User: The target is a bacterial STAS/SEC14 domain-containing protein: MGKHNYIIPNNIIEKMSPRITIKKDFILIEPKEGTDFREIQRGVARLFFVEGIPEQNRIWVFREGPENLAFDDLNKLKDIIKENYPAGAKINKTAIVVKSGLQTSLAESFTKIAVDLPQKFKVFSNLADAEVWVKQP

The starting binder is an antibody Fv: VH: QVQLQESGPGLVAPSQSLSITCTVSGFSLTSYNVNWVRQPPGKGLEWLGMILRDGGTAYNSALKSRLSISKDNSKSQVFLKMNSLHTDDTARYYCARQLGNKFDYWGQGTTLTVSS VL: DIVLTQSPASLSASVGETVTITCRASGNLYYNLAWYQQKQGKSPQLLVYSISFLVDGVPSRFSGSGSGTQYSLKINSLQPEDFGSYYCQHRRGDHATFGGGTKLEIK

Backbone model:
């Protein structure tokens, strides 16, 4: 695989945001180790302005964290997606790759909250399975 | 190269109808939404409405009863119609391409004067 | 519908000064706040999106911020090319609204 086409941050706010890499078949979003709710919010909000968005499928890869994420924060994330999703855009698939039981519980809770969003969500324990799923029609 | 260009009648009498055409090039109207924005002389921007790539429309609620947006994908043209014109409708009218949540390309605008 | 109230309506400042333009919202914007710059006689251009992200090529002397119902655009070390009008914008689904604008004049 040659070079990745990821967005290089050029100011302080972009450095406080997840790394976004535009791949051929999906967009890869990688919060930092020890991520928090604000970083995740910035990532979600930014994706509606990145070229090729909102219809491209996505994979979020979490390493450590988020810490101190409340269930109300999950509703806030859902509302951000709902209110930012452009009219006329097609449904995308969003995979959430997590490592820990706590992350899994939070991600599964989000997928249940998010049933009315114009996105399909699925939780995975590894990137390879997520990649297979987002590449399917 | 992406371009949008507005053309319209320039001068219209009150109570008549306005029709402005936005001609686009460098992209397909089946792939992008197009928005209409106006700006009265010396005043701010006012969003009028949009047409979706699939043909659906949405309008500024204050103007909805007087606005109609349509398009011809094969001619690469978007049309704004406004009925029952007032002198307050005097403005520069822009069309803009939408990518995600941003208006990334704008036409240069065309001026409409509503005067008796 | 969301109402955006900008202040000040107009502002004069010297090259090298720092200015702040505000946008007050009537409700939750869900991060969907943008700033547009319009130079005299030109079409508007996007400057900031999602409250605080700069469009590629926009100088880092521009910064957006805000939370709740109050948002700001700050221009550090004002340059001659920065004069013009600035508009905040909110989009929600299939609707958009602009603030009333702020005209920035450079002395």

Where does it sit on the target?

Model: Every structure and outcome here is a computed prediction, and nothing has been measured. H: and L: mark the binder's heavy and light chains, target residues have no prefix, and numbering is sequential along each chain.

The light chain mainly covers the helices bearing R42, A45 and R46 and D79 through N84. The heavy chain meets the adjoining loops, around F48, F49, E51, E55 and A87. Each mutant is compared with the parent, the best design so far.

User: What does L:F53->L do?

Model: It is predicted to be severely damaging. In the parent, this CDR-L2 ring lies against I13, E14, S17, R42 and R46, whereas the mutant cannot be placed reliably on the target. Leucine is still hydrophobic, but it may be a poor replacement for a flat aromatic face beside arginines.

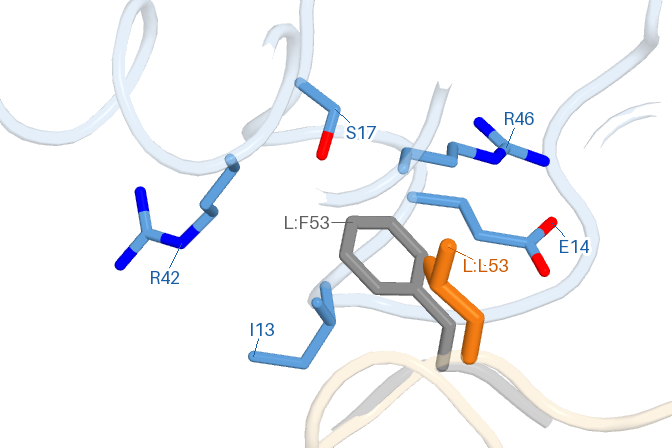
L:F53->L, overlaid on the parent's pose, with the old side chain gray, the new one orange, and target residues I13, E14, S17, R42 and R46 blue. In every panel, a dashed line is a polar contact in that particular model; the text follows the consensus of the predictions, so the two can differ.

User: And L:Y31->I?

Model: This substitution is expected to reduce affinity sharply. The CDR-L1 tyrosine rests on Q41, A45 and I80, spanning both helices, and with isoleucine no dependable binding mode emerges. A shorter, branched side chain probably cannot cover that distance.

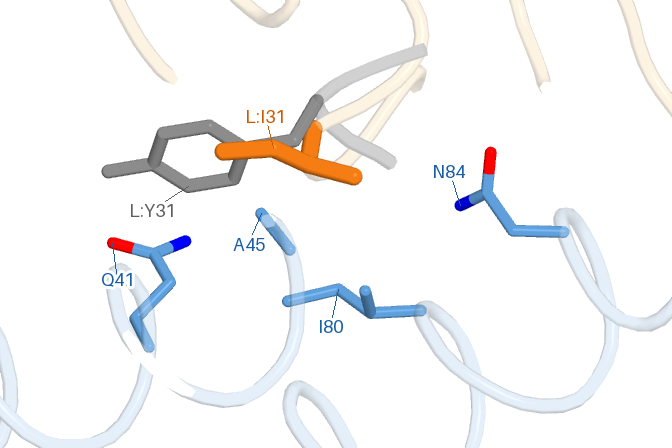
L:Y31->I beside target residues Q41, A45, I80 and N84.

User: What about L:S52->E/L:R91->G?

Model: The pair is predicted to be advantageous and becomes the parent. In CDR-L2, serine's contact with I13 gives way to a salt bridge from glutamate to R42. In CDR-L3, L:91 only grazes E83, whether arginine or glycine.

The binder also shifts. H:R97 gains a salt bridge to E51, H:L99 meets F49, and H:R53 rests against G88 instead of hydrogen bonding to its backbone, while H:N101 lets go of F48 and F49. The new charge pairs plausibly contribute, but neither substitution can be credited alone.

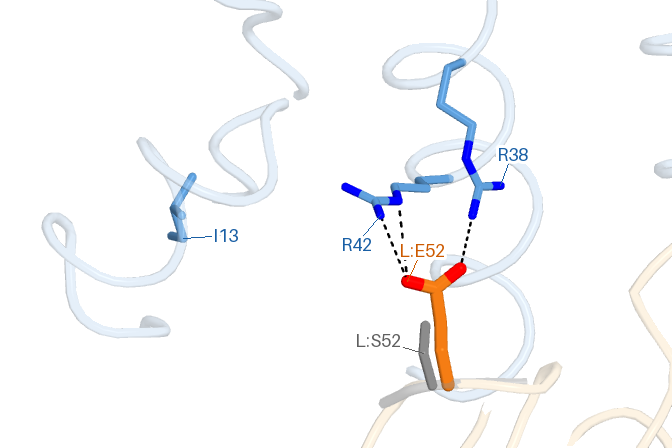
L:S52->E with target residues I13, R38 and R42.

User: How does L:R92->F fare?

Model: It is expected to hurt badly. The parent's CDR-L3 arginine forms a salt bridge with E83, and the mutant has no trustworthy placement. Phenylalanine cannot pair with a carboxylate, which suggests that the positive charge helps anchor this loop.

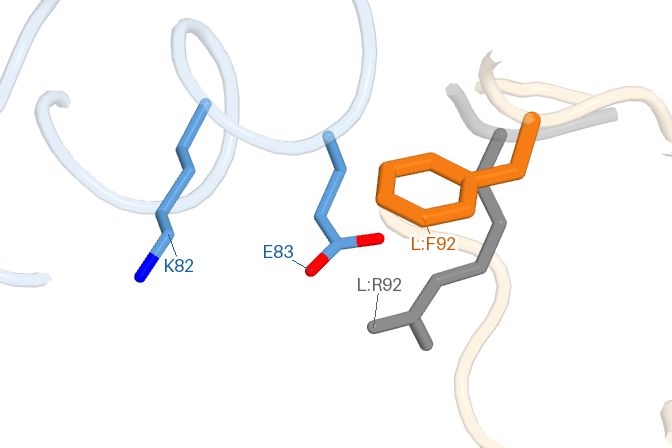
L:R92->F near target residues K82 and E83.

User: What happens with H:G100->P?

Model: Proline is predicted to diminish binding. The CDR-H3 glycine only brushes F48 and P86, while proline presses against both and F49. Elsewhere, L:N32 moves its hydrogen bond from the E83 backbone to N84, and L:Y49 loses contact with R46. The loop may need glycine's small size or backbone freedom more than extra packing.

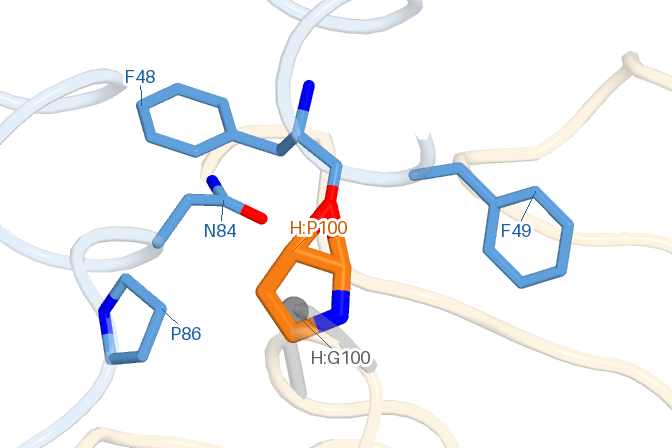
H:G100->P among target residues F48, F49, N84 and P86.

User: And next door, H:N101->W?

Model: Affinity is expected to be reduced. Asparagine hydrogen bonds to the backbone of E83 and N84, whereas tryptophan merely skims E83 through P86, and L:Y30 comes away from I80. A small amide seems better suited to this stretch of backbone than a bulky ring.

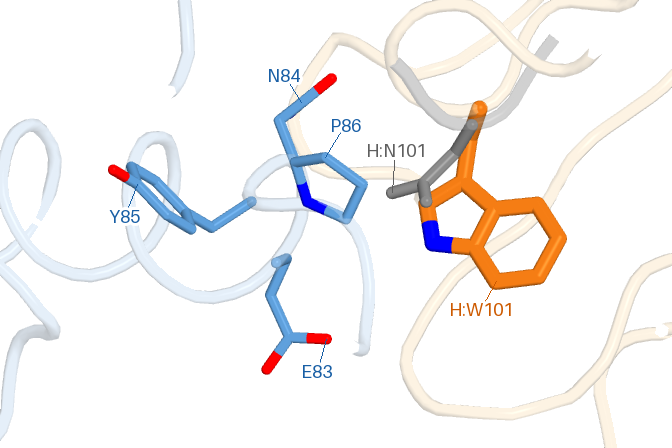
H:N101->W alongside target residues E83, N84, Y85 and P86.

User: What is the effect of L:D94->T?

Model: It is expected to enhance affinity, so it is carried forward. Both aspartate and threonine make only glancing contact with A87 from CDR-L3. A negative charge is removed, but the contacts do not explain the gain.

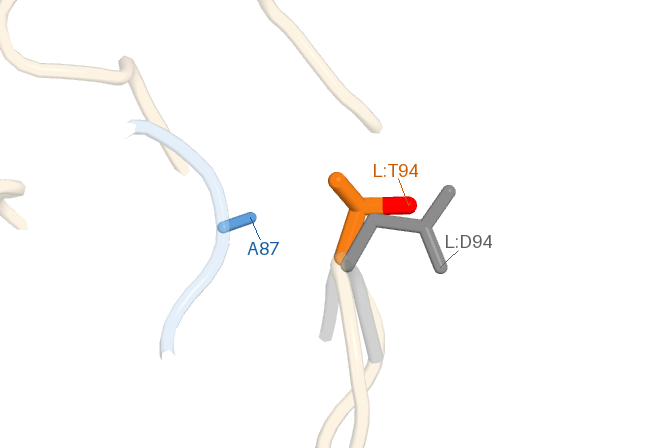
L:D94->T near target residue A87.

User: How about L:Y30->N?

Model: This is predicted to be tolerated, with essentially no change, and the parent stays as it is. In CDR-L1, asparagine gives up tyrosine's contact with D79 but still lies against I80 and E83, and its backbone still hydrogen bonds to N84. New hydrogen bonds join the backbones of H:G100 and F48 and link L:H90 to E83. The ring appears dispensable, perhaps because most of its contacts survive without it.

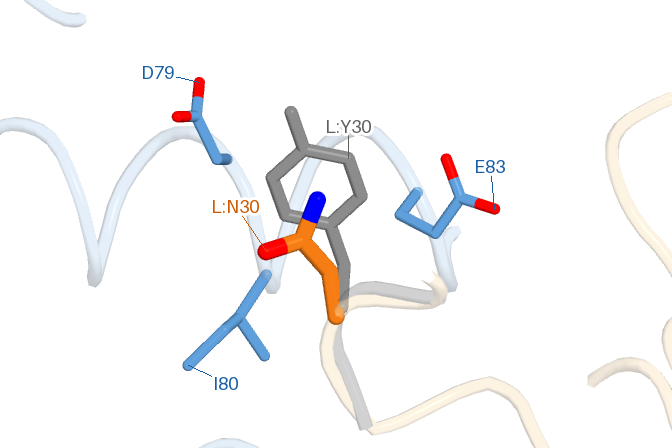
L:Y30->N with target residues D79, I80 and E83.

User: What does L:Y49->W do?

Model: It is predicted to diminish binding greatly. This framework tyrosine sits against the target's F49. Tryptophan keeps that contact and reaches R46, but the binder moves and L:S50 loses its hydrogen bond to the A45 backbone. The larger ring may disturb the fit of its neighbors.

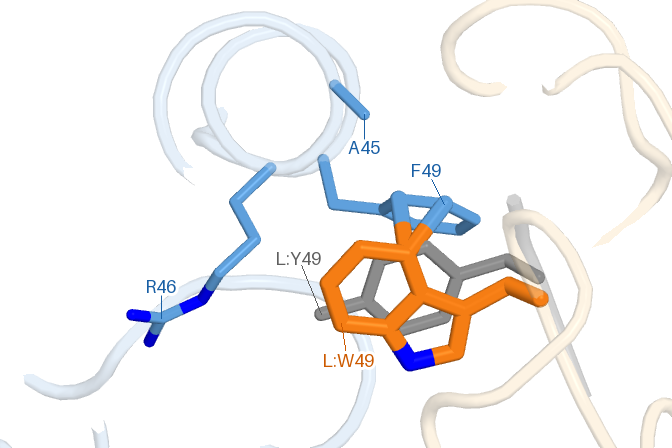
L:Y49->W beside target residues A45, R46 and F49.

User: And H:R97->I?

Model: Isoleucine is expected to hurt. The salt bridge from this CDR-H3 position to E51 disappears, and the new side chain finds no lasting partner. The binder repositions, gaining hydrogen bonds from H:R53, H:K102 and L:Y31 but losing the contacts of H:L99 with F49, L:N32 with N84 and L:S50 with A45. The charge pair probably helps set the parent's orientation.

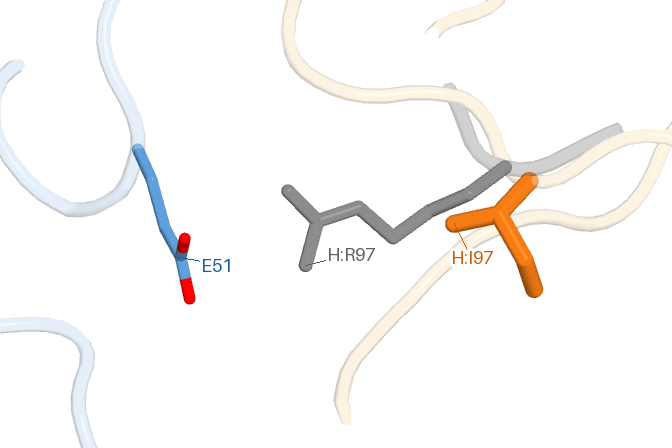
H:R97->I and target residue E51.

User: What comes of H:R53->G/L:E52->L?

Model: Together they are predicted to be highly damaging. In the parent, H:R53 of CDR-H2 pairs with E55, and L:E52 pairs with R42. Neither replacement can form a salt bridge, and the mutant's position on the target is uncertain. Lost charge pairing is a likely cause, though each substitution's share is unknown.

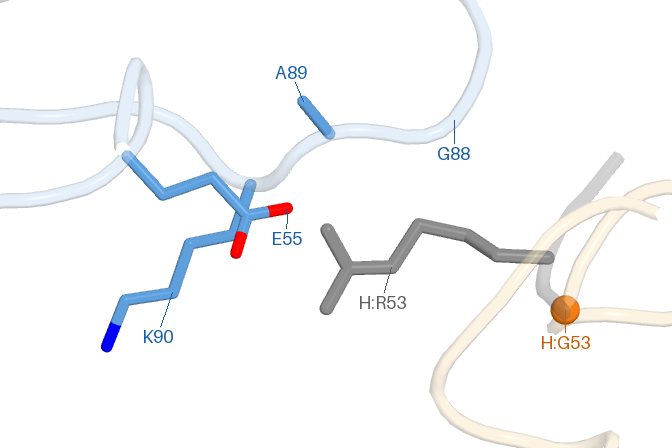
H:R53->G with target residues E55, G88, A89 and K90.

User: What about H:G100->M?

Model: It is expected to reduce affinity. Where glycine has only fleeting contact with F48 and P86, methionine nestles among F48, I53, P54, Y85 and P86, while H:K102 loses its hold on F49. As with proline, more contact brings no benefit, which again suggests that the loop fits best with glycine here.

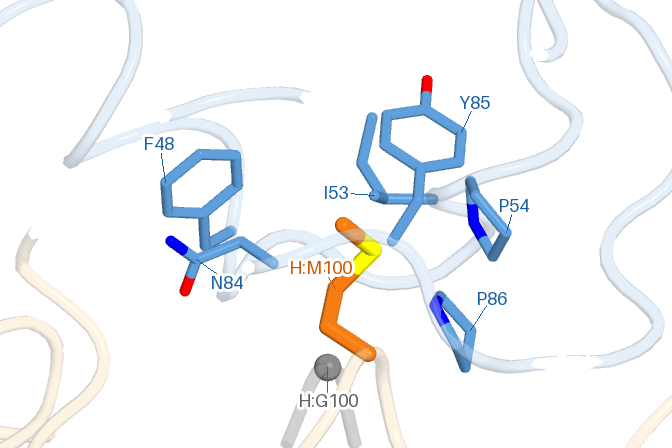
H:G100->M among target residues F48, I53, P54, N84, Y85 and P86.

User: How does H:D104->S fare?

Model: Serine is predicted to boost binding, and this mutant becomes the parent. The CDR-H3 aspartate lies against F49, whereas serine lies against Y6. H:L99 also reaches Y6, H:Y32 hydrogen bonds to the G52 backbone, and H:G100 makes a backbone hydrogen bond with F48. A small, neutral side chain may suit these aromatic surroundings better than a carboxylate, which is costly to shield from water.

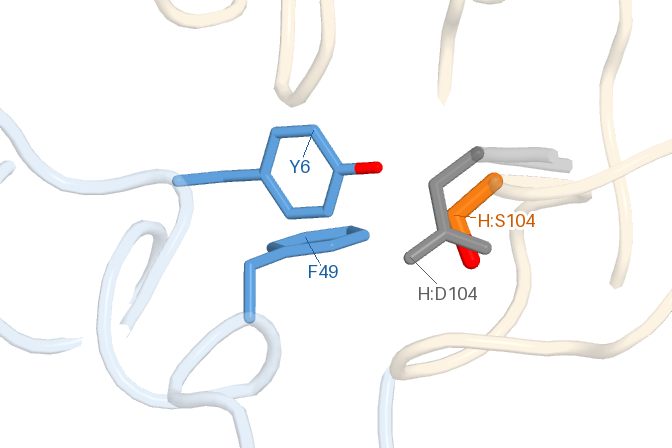
H:D104->S with target residues Y6 and F49.

User: And L:F53->D?

Model: This substitution is predicted to be damaging. The ring rests on R42 and R46 in the current parent, and aspartate forms salt bridges with both. H:N101 and L:Y31 gain contacts, but the hydrogen bonds from H:Y32 to G52 and from L:S50 to A45 are lost. Taken with the leucine mutant, this suggests that neither opposite charge nor simple hydrophobicity replaces the aromatic face.

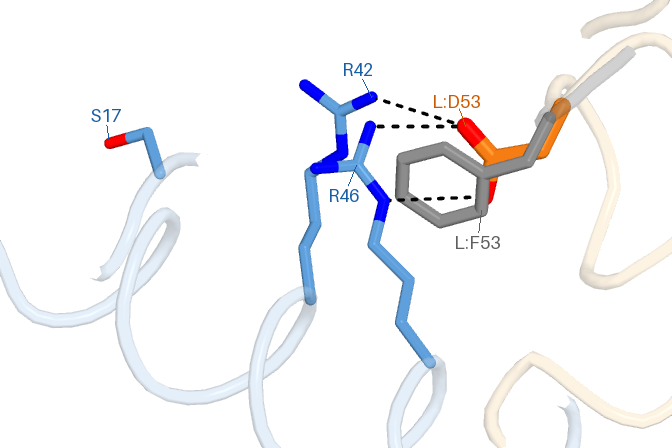
L:F53->D beside target residues S17, R42 and R46.

User: What does L:Y49->W do in the parent carrying H:S104?

Model: It is again expected to hurt severely. Tyrosine now touches Y6 as well as F49, and tryptophan trades Y6 for R46. H:Y32 picks up E51 and L:L46 picks up F49, but the contacts that H:Y32, H:L99 and H:G100 gained with H:S104 all vanish. The same outcome in both backgrounds suggests that tryptophan is too bulky here.

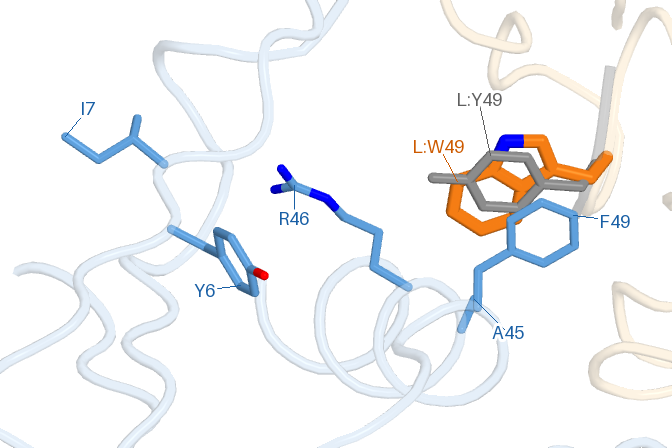
L:Y49->W with target residues Y6, I7, A45, R46 and F49.

User: How about L:E52->W?

Model: Binding is predicted to diminish. Tryptophan leans on I13 and R42 in place of the salt bridge to R42. The binder shifts, with new contacts from H:N101, L:Y31 and L:L46, but H:Y32 loses its bond to G52. Because this substitution is made alone, it supports the idea that glutamate's charge pairing is useful in itself.

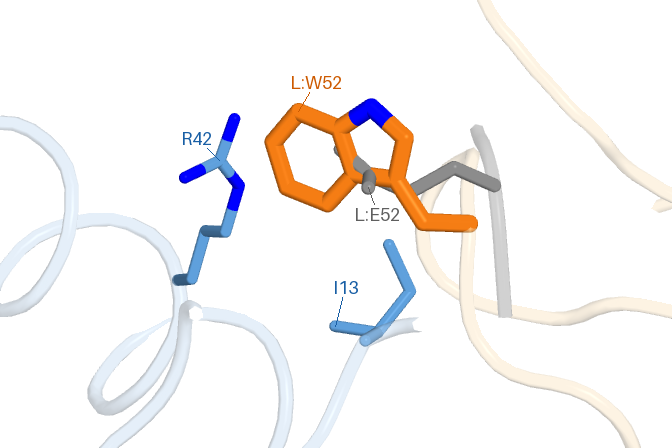
L:E52->W near target residues I13 and R42.

User: What happens with H:R97->K/L:R92->D?

Model: The pair is expected to reduce affinity steeply. Lysine preserves the salt bridge to E51. Aspartate at L:92 removes a positive charge near K82, but it forfeits the salt bridge to E83 and scarcely reaches that residue. Added contacts from H:N101, L:L46 and L:V55 do not compensate. Given the phenylalanine mutant, L:92 is the likelier cause, although the lysine is not examined alone.

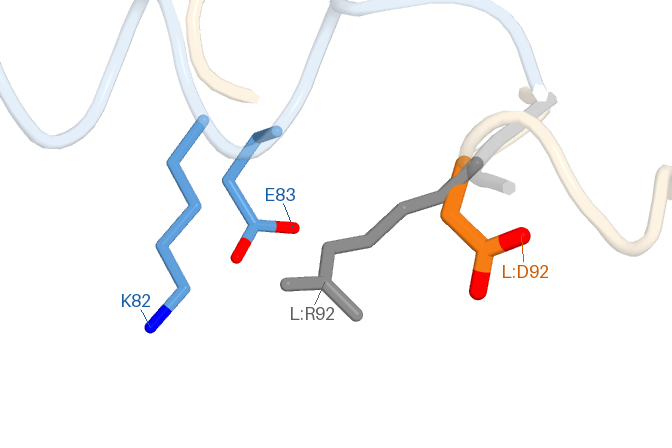
L:R92->D beside target residues K82 and E83.

User: Which design is best overall?

Model: The one carrying H:D104->S/L:S52->E/L:R91->G/L:D94->T, which together are predicted to boost binding greatly over the start: VH: QVQLQESGPGLVAPSQSLSITCTVSGFSLTSYNVNWVRQPPGKGLEWLGMILRDGGTAYNSALKSRLSISKDNSKSQVFLKMNSLHTDDTARYYCARQLGNKFSYWGQGTTLTVSS VL: DIVLTQSPASLSASVGETVTITCRASGNLYYNLAWYQQKQGKSPQLLVYSIEFLVDGVPSRFSGSGSGTQYSLKINSLQPEDFGSYYCQHGRGTHATFGGGTKLEIK

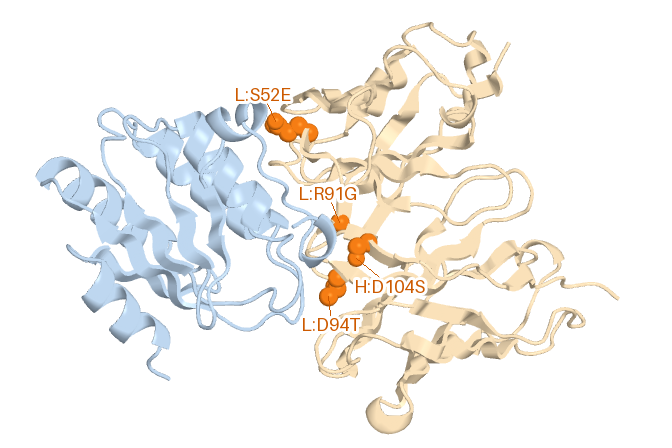
The final complex, with the target pale blue, the binder pale orange, and side chains that differ from the start as orange spheres.

User: So what does this target want from a binder?

Model: The predictions favor complementary charges at specific places: arginine at L:92 for E83, arginine at H:97 for E51, and glutamate at L:52 for R42. H:R53 pairs with E55 too, though its contribution is not isolated.

They also favor aromatic rings of a particular size, with L:Y31 spanning the helices, L:F53 over R42 and R46, and L:Y49 against Y6 and F49. L:Y30 is more forgiving and accepts asparagine. In CDR-H3 they prefer glycine at H:100, asparagine at H:101 and a small, neutral serine at H:104. Threonine at L:94 is favored for no evident structural reason, and glycine at L:91 is supported only as part of a pair.

The predictions argue against breaking those salt bridges, replacing the rings at L:31 or L:53, enlarging L:49 to tryptophan, or adding bulk at H:100 and H:101. A substitution that adds contacts of its own can still lower predicted affinity, so each is best judged by what happens across the whole interface.